# Charge and packing in an antibody against an FmdB zinc ribbon protein

A site that mixes basic side chains, nonpolar groups and exposed backbone poses a chemical problem: a binder must cover the greasy parts while replacing the water it strips from the polar ones. Here that site belonged to a bacterial regulatory protein FmdB zinc ribbon domain-containing protein, and the binder was an antibody Fv. All structures and binding effects were computed, and none was measured.

Target sequence: MTTPYHLSYACTECRKSFKRHVNLMEEIPKELSCPDCGKPAINLGRHFKPPKKSDKKQWEKIKFLIDNGFRFQKIRTGSGHHETIPYPETLEEAKEFVEKNKQYAKS

Starting design: VH: QVQLQQSGPRLVRPSQTLSLTCAISGDSVTSNSVGWSWIRQSPSRGLEWLGRTYYDGSWQNDYAVSVKSRITVNPDTSRNQFTLQLNSVTPEDTALYYCAREKEISGSSDSRVLTYWGQGTLVTVSS VL: QSALTQPASVSGSPGQSITISCTGTSSFDLSDAEVNWYQQHPDKAPKVLLYETDYRPSGVSSRFSGSKSGNTASLTISGLQAEDQADYHCSSQLSPTSPVFGGGTKLTVL

Modelled complex:
């Protein structure tokens, strides 16, 4: 039996995420309205695990990455795409990461 | 229900341009998070993705490296269709050509799914 | 050469279970990638069978299931039926690369 397919939508304003059941053959939104504040919640995929709401530094890092075109998409390099570039652990690392990886940013 | 209907010539001479059209019903060529792609199939190479066009506030194109110098994929919003042009064809371009609707699943996933396919057009390149 | 390796053919009898593999190559590693599977009956366009490695679209029989272990994805068909006789294609994509396909597998139901 296959688990229903769900995508995680993250609201950086409320520092929470919620899941949406999707049907492949219907529209899959890039963003939804946050049920708590009405601001955009961004589709970060099925593997996203939100930090605790109290961890404001992690949520600031997530917001910075999203604002700069990074939604935790996999970035692979090298011949045969063997090396996955890790996502930064801190906001300061995220600033450098965005500069080095601008070519992989999503609109 | 989305349907893709292909049209275009089935015989093209070497060095000429292969041109095919894909008409869309049940969706818009400007639909969000959707790409409009061409794929071809031959016994020697199997399925081969050629390129796409999509709208994200402006028109964008991505093309396979193998054909990038010869390919153009254009939308036509007034007719709700998109086209393939492949220049300077050789017999190696003989294949069954498909158009397809390419759906992006999420921003964190690179996975895209070819959710609807046209009926296919067998194009023969010979003199 | 295809970026993904599939067996050229697989066969089985009605009621059996069969598995079709899809393995990354030196040109495309599947370890952290998702895999889509397409079914193609003779003289028909492919149609999506599985996506995101192991998810079924509405309308696809639960007899079809997918998995991935390391660099190898697998499509499993249980309770094999005559109408399952078709070509099966795996596909994957990693940013910024274009989508790639396996060479395809012809399934024969004996």
């Amino acid at each position: 039996m296959t688990t229903p397919y769900h995508l995680s939508y993250a609201c950086t304003e409320c520092r929470k995420s919620f899941k949406r059941h999707v049907n492949l053959m219907e529209e899959i939104p890039k963003e939804l309205s946050c049920p708590d504040c009405g601001k955009p919640a961004i589709n970060l995929g099925r593997h996203f695990k939100p930090p605790k709401k109290s961890d404001k530094k992690q949520w600031e890092k997530i917001k910075f990455l999203i604002d700069n075109g990074f939604r935790f998409q996999k970035i692979r390099t090298g011949s045969g795409h063997h090396e996955t570039i890790p996502y930064p652990e801190t906001l300061e690392e995220a600033k450098e990461f965005v500069e080095k990886n601008k070519q992989y940013a999503k609109s | 229900q989305v349907q893709l209907q292909q049209s275009g010539p089935r015989l093209v001479r070497p060095s000429q341009t292969l041109s095919l059209t894909c008409a869309i019903s049940g969706d818009s060529v400007t639909s969000n998070s959707v790409g409009w792609s061409w794929i071809r199939q031959s016994p020697s190479r199997g399925l081969e993705w050629l390129g796409r066009t999509y709208y994200d506030g402006s028109w964008q194109n991505d093309y396979a490296v193998s054909v990038k110098s010869r390919i153009t994929v254009n939308p036509d919003t007034s007719r709700n269709q998109f086209t393939l042009q492949l220049n300077s064809v050789t017999p190696e371009d003989t294949a069954l050509y498909y158009c397809a609707r390419e759906k992006e699943i999420s921003g964190s996933s690179d996975s895209r799914v070819l959710t609807y396919w046209g009926q296919g057009t067998l194009v023969t390149v010979s003199s | 050469q295809s970026a993904l390796t599939q067996p050229a053919s697989v066969s089985g009898s009605p009621g059996q279970s069969i598995t079709i593999s899809c393995t990354g190559t030196s040109s495309f590693d599947l370890s952290d990638a998702e895999v889509n599977w397409y079914q193609q009956h003779p003289d028909k366009a492919p149609k999506v069978l599985l996506y995101e490695t192991d998810y079924r679209p509405s309308g696809v029989s639960s007899r079809f299931s997918g998995s991935k272990s390391g660099n190898t994805a697998s499509l499993t068909i249980s309770g094999l039926q005559a109408e399952d006789q078709a070509d099966y294609h795996c596909s994957s994509q990693l940013s910024p690369t274009s989508p790639v396909f396996g060479g395809g597998t012809k399934l024969t139901v004996l």

Numbering ran sequentially along each chain. Antibody residues are labelled heavy or light, and all others are the target's. Each mutant was built on the best design so far, the incumbent.

## Heavy D110G/light D29V

Heavy Asp110 had formed a salt bridge with Lys106, while light Asp29 paired with Arg76, bonded to the Gly80 backbone and rested against His82. Compared with the incumbent, their replacement was predicted to reduce affinity. No reliable pose emerged, but losing two acidic partners of basic residues was a plausible cause.

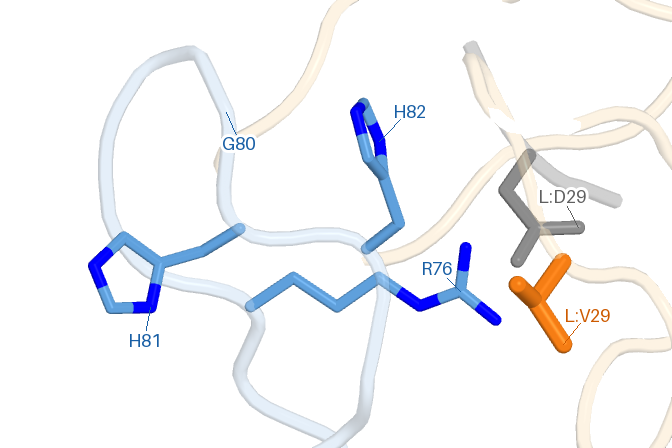
Light D29V near Arg76, Gly80 and His82, with the old side chain gray, the new one orange and target residues blue. The close-ups each come from a single predicted structure, whose polar contacts are dashed; a bond that most other predictions lack is treated as absent in the text.

## Heavy G107D/S108N

In CDR-H3, heavy Gly107 had only grazed the target, whereas heavy Ser108 bonded to the Leu44 backbone and touched Phe72. The mutant was predicted to bind about as well and was not kept. Heavy Asp107 paired with Lys30 and Arg71, and heavy Asn108 bonded to the Asn43 and Arg71 backbones. The pose shifted, and lost light-chain packing may have offset these gains.

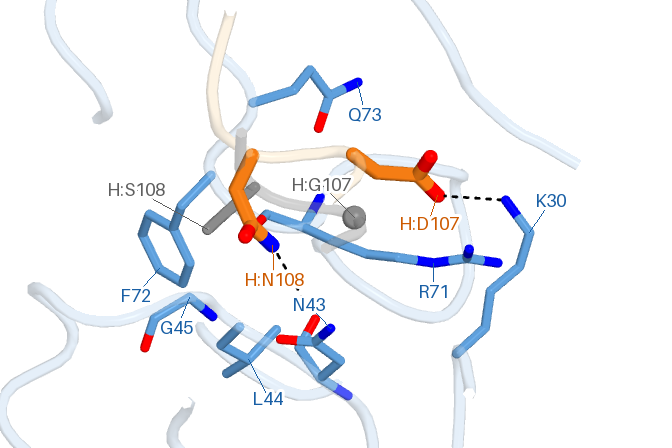
Heavy G107D/S108N with Lys30, Asn43, Leu44, Arg71 and Phe72.

## Light S26T/S27R

Both CDR-L1 serines had brushed Gly80, and light Ser26 also skimmed His82. With these changes, the modelled interaction roughly matched that of the incumbent, which stayed. Neither new side chain made more than marginal contact, suggesting that these edge positions contributed little.

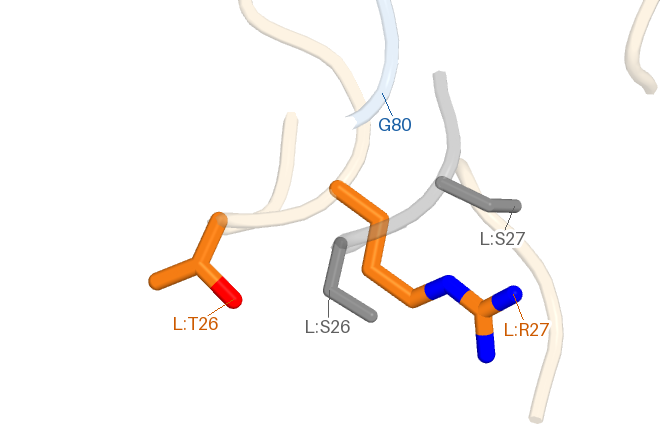
Light S26T/S27R beside Gly80.

## Heavy E104D

Heavy Glu104 of CDR-H3 had scarcely reached Ile28 and Lys106. Shortening it by one methylene was predicted to enhance affinity, and the mutant became the incumbent. The aspartate merely grazed Ile28, but the pose shifted: heavy Val2 met Met25, heavy Asn32 met Glu27, and heavy Arg101 bonded to the Leu24 backbone, while some other packing lapsed. The benefit was probably indirect.

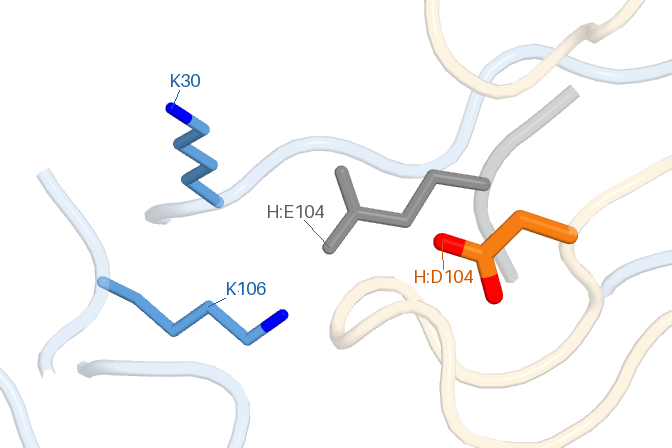
Heavy E104D with Lys30 and Lys106.

## Light Y51K

The framework residue light Tyr51 had lain against Tyr5 and Leu24. The lysine mutant was predicted to bind far worse. Its pose was uncertain, but a flexible, charged chain was presumably a poor substitute for a ring covering aromatic and aliphatic surface.

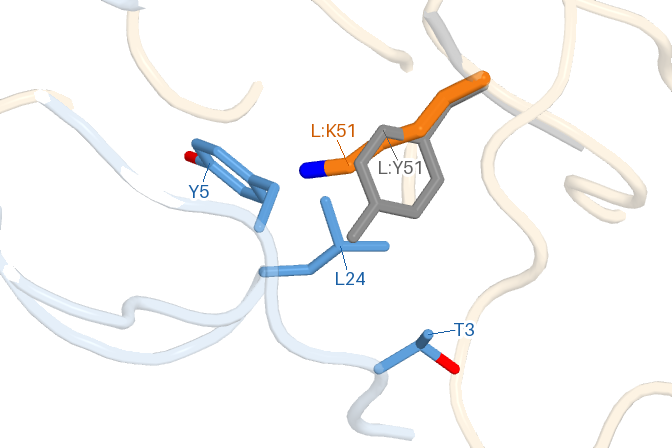
Light Y51K laid onto the earlier design's pose, near Thr3, Tyr5 and Leu24.

## Heavy N32D/light R56W

Heavy Asn32 of CDR-H1 had touched Glu27, and light Arg56 of CDR-L2 had bonded through its backbone to Thr3. Carrying both changes, the binder formed a weaker predicted interaction than the incumbent. No dependable pose was obtained. Repulsion from Glu27 or the bulk of tryptophan could have been responsible.

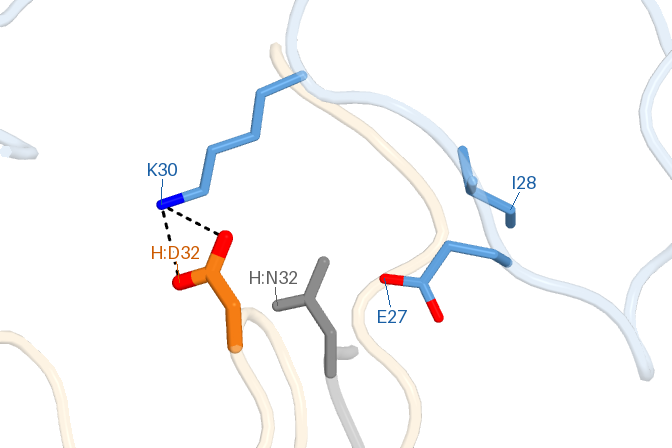
Heavy N32D near Glu27, Ile28 and Lys30.

## Heavy S33R

Heavy Ser33 of CDR-H1 had made glancing contact with Ile28. Arginine here was predicted to reduce affinity. Yet it lay against Ile28 and bonded to that residue's backbone, and further packing appeared elsewhere. The contacts did not explain the loss.

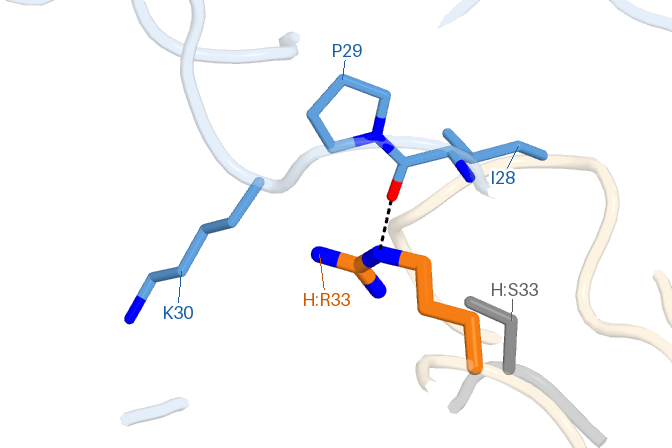
Heavy S33R beside Ile28, Pro29 and Lys30.

## Heavy N32P/light Y51S

These changes replaced the asparagine touching Glu27 and the tyrosine covering Tyr5 and Leu24. The mutant was predicted to bind worse and could not be placed with confidence. Serine, like lysine earlier, removed the aromatic ring, although proline might also have distorted CDR-H1.

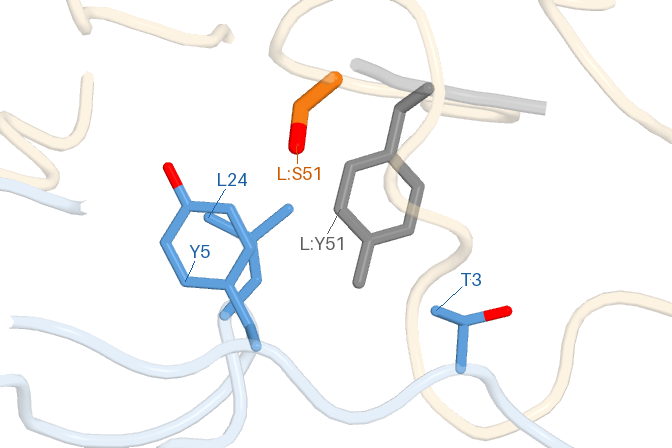
Light Y51S near Thr3, Tyr5 and Leu24.

## Heavy I105L/G107D

Heavy Ile105 had engaged Tyr5 through packing and a backbone hydrogen bond, while heavy Gly107 skimmed Ile28 and Asn43. With both replaced, the computed interaction was stronger, and the pair was carried forward. In a shifted pose, heavy Leu105 still touched Tyr5 but directed its backbone bond to Asn43. Heavy Asp107 lay against Arg71 and Lys106, forming a salt bridge with the former. That pairing probably helped, although the same aspartate had brought no net gain alongside heavy S108N, and neither change was tested alone.

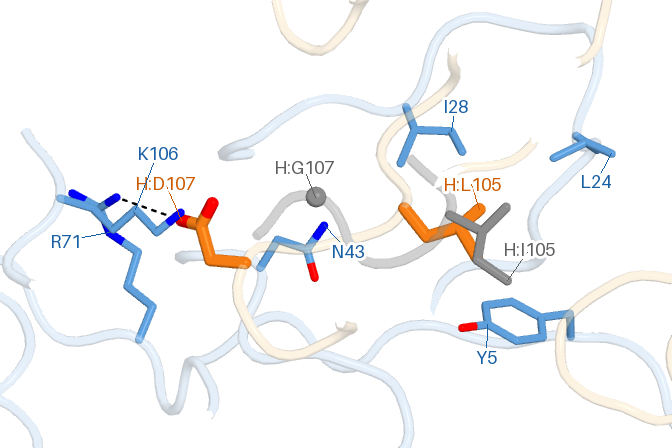
Heavy I105L/G107D with Tyr5, Asn43, Arg71 and Lys106.

## Heavy S108I/light R56Q

Heavy Ser108 had bonded to the Leu44 backbone and touched Phe72, and light Arg56 had hydrogen-bonded to Thr2. The changes were predicted to reduce affinity sharply. Heavy Ile108 met Ile28 instead, light Gln56 kept only packing with Thr2, and heavy Leu105 lost its bond to Asn43. Forfeited hydrogen bonds on either chain were a likely cause, since isoleucine's side chain can make none and glutamine has less reach than arginine.

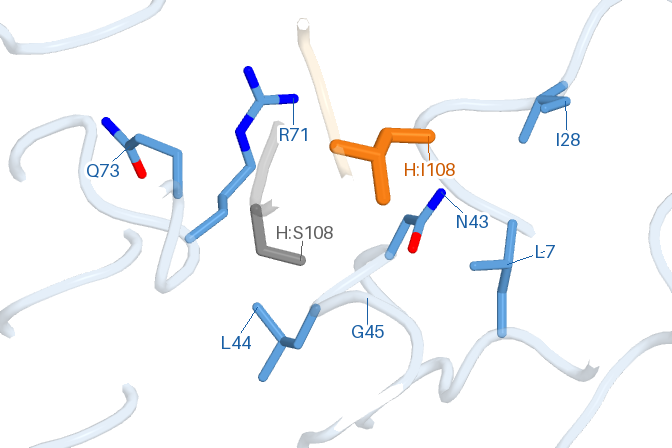
Heavy S108I near Ile28, Asn43 and Leu44.

## Heavy S108E/light S95N

Heavy Ser108, bonded to Leu44, was changed together with light Ser95 of CDR-L3, whose backbone had bonded to Arg76. The mutant was predicted to bind better and became the incumbent. Heavy Glu108 hydrogen-bonded to His47 and the Arg46 backbone, touched Phe72, and held Lys74 through a salt bridge and a backbone bond. Light Asn95 made little contact, while light Asp32 engaged Arg76. Glutamate's reach and charge appeared to suit this basic region, though its contribution was not isolated.

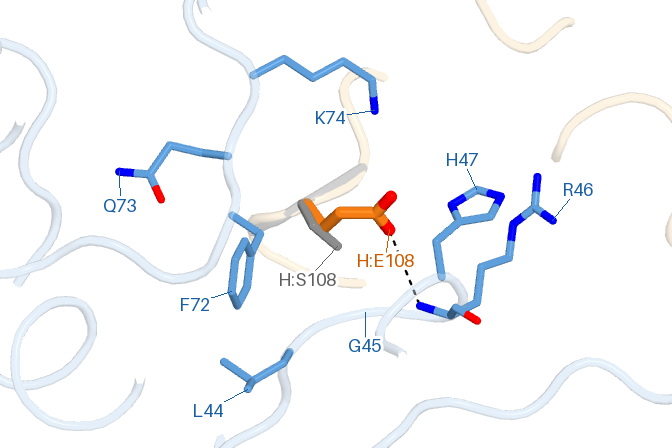
Heavy S108E with Arg46, His47, Phe72 and Lys74.

## Light E52H/D54E

In CDR-L2, light Glu52 had paired with Arg46 and bonded to Tyr5, whereas light Asp54 had no persistent contact. Carrying these changes, the binder formed a far weaker modelled interaction. Histidine retained Tyr5 but lost the salt bridge, light Glu54 remained unengaged, and heavy Glu108 released Phe72 and Lys74. Removing an acidic partner of Arg46 seemed the likelier cause.

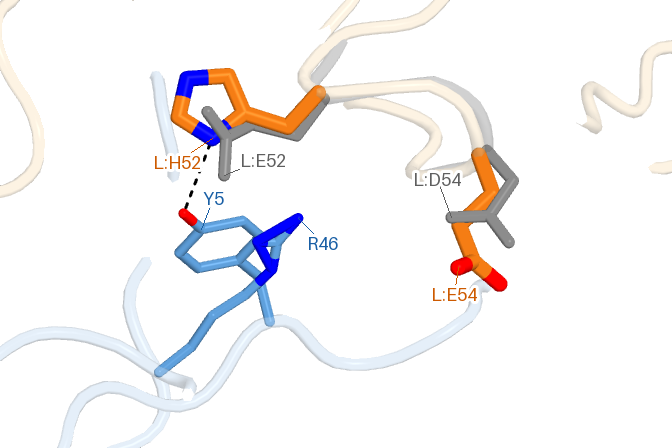
Light E52H/D54E with Tyr5 and Arg46.

## Heavy S106D/light P96V

Heavy Ser106 had brushed Leu7, Asn43 and Gly45, and light Pro96 had rested on His81. The changes were predicted to lower affinity greatly. No trustworthy pose resulted, so the explanation remained tentative: aspartate may have buried an unpaired charge, or valine may have loosened CDR-L3.

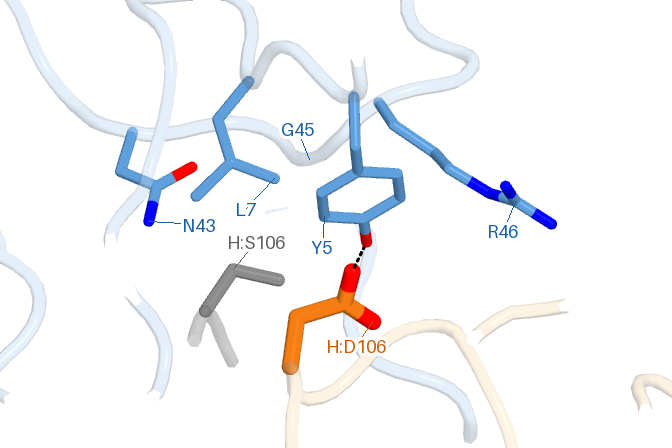
Heavy S106D near Leu7, Asn43 and Gly45.

## Heavy R101G

Heavy Arg101, at the base of CDR-H3, had no lasting target contact in the incumbent. The glycine mutant was predicted to bind better and was retained. Glycine was equally unengaged, but heavy Asn32 reached Lys30 and heavy Lys103 bonded to the Leu24 backbone. Meanwhile, heavy Glu108 lost its salt bridge and heavy Tyr116 left Met25. Removing a bulky cation perhaps let the loop settle more favorably.

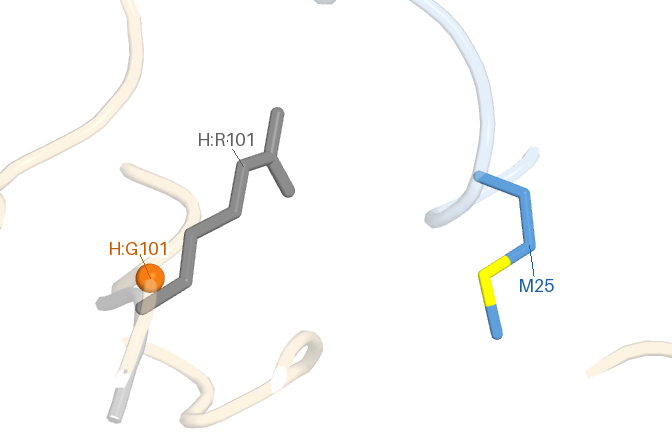
Heavy R101G with Met25.

## Heavy K103P

Heavy Lys103 had bonded to the backbones of Leu24 and Glu26 and lain along Ile28. With proline there, the predicted interaction was far weaker than the incumbent's. The pose was unresolved, but proline cannot donate hydrogen bonds and probably also constrained CDR-H3.

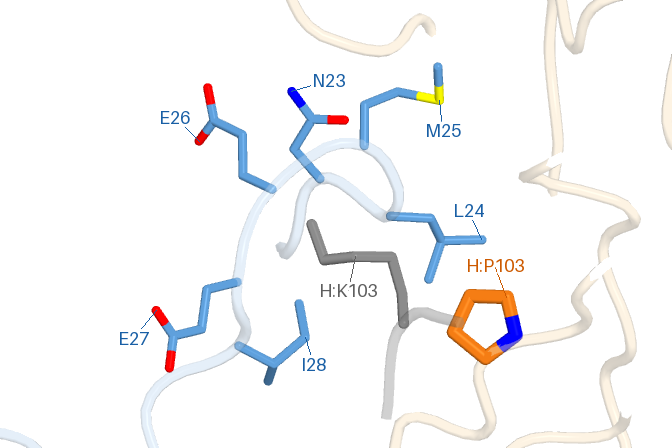
Heavy K103P near Leu24, Glu26 and Ile28.

## The resulting design

The best design combined heavy R101G/E104D/I105L/G107D/S108E with light S95N. It was predicted to bind far better than the start, through a confidently modelled interface.

Final sequence: VH: QVQLQQSGPRLVRPSQTLSLTCAISGDSVTSNSVGWSWIRQSPSRGLEWLGRTYYDGSWQNDYAVSVKSRITVNPDTSRNQFTLQLNSVTPEDTALYYCAGEKDLSDESDSRVLTYWGQGTLVTVSS VL: QSALTQPASVSGSPGQSITISCTGTSSFDLSDAEVNWYQQHPDKAPKVLLYETDYRPSGVSSRFSGSKSGNTASLTISGLQAEDQADYHCSSQLNPTSPVFGGGTKLTVL

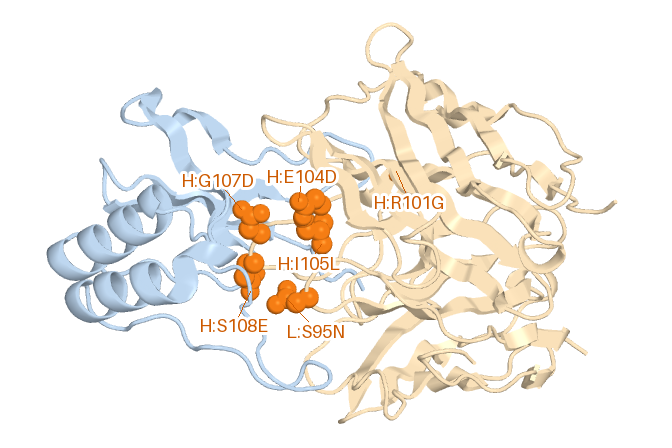
The final complex, with the target pale blue, the binder pale orange and side chains that differ from the start as orange spheres.

## What the predictions favored

The predictions favored acidic side chains where the target offered specific partners: aspartate at heavy 107 for Arg71, glutamate at heavy 108 for His47 and the Arg46 backbone, and light Glu34 and light Glu52 for the Arg46 side chain. Heavy Asp110 paired with Arg76 in the final model. Tyr5 and Leu24 suited nonpolar cover, supplied by an aromatic ring at light 51 and by heavy Leu105 and heavy Val113. The backbone at Leu24 and Glu26 suited a long hydrogen-bond donor, heavy Lys103. Smaller residues at heavy 101 and 104 helped, apparently by altering how the binder sat.

The predictions disfavored lysine at light 51 and proline at heavy 103 most clearly, and arginine at heavy 33 despite its added contacts. Less certainly, because the changes came in pairs, they argued against removing salt-bridging acids, placing a nonpolar side chain at heavy 108, or adding an acid without an evident partner at heavy 106.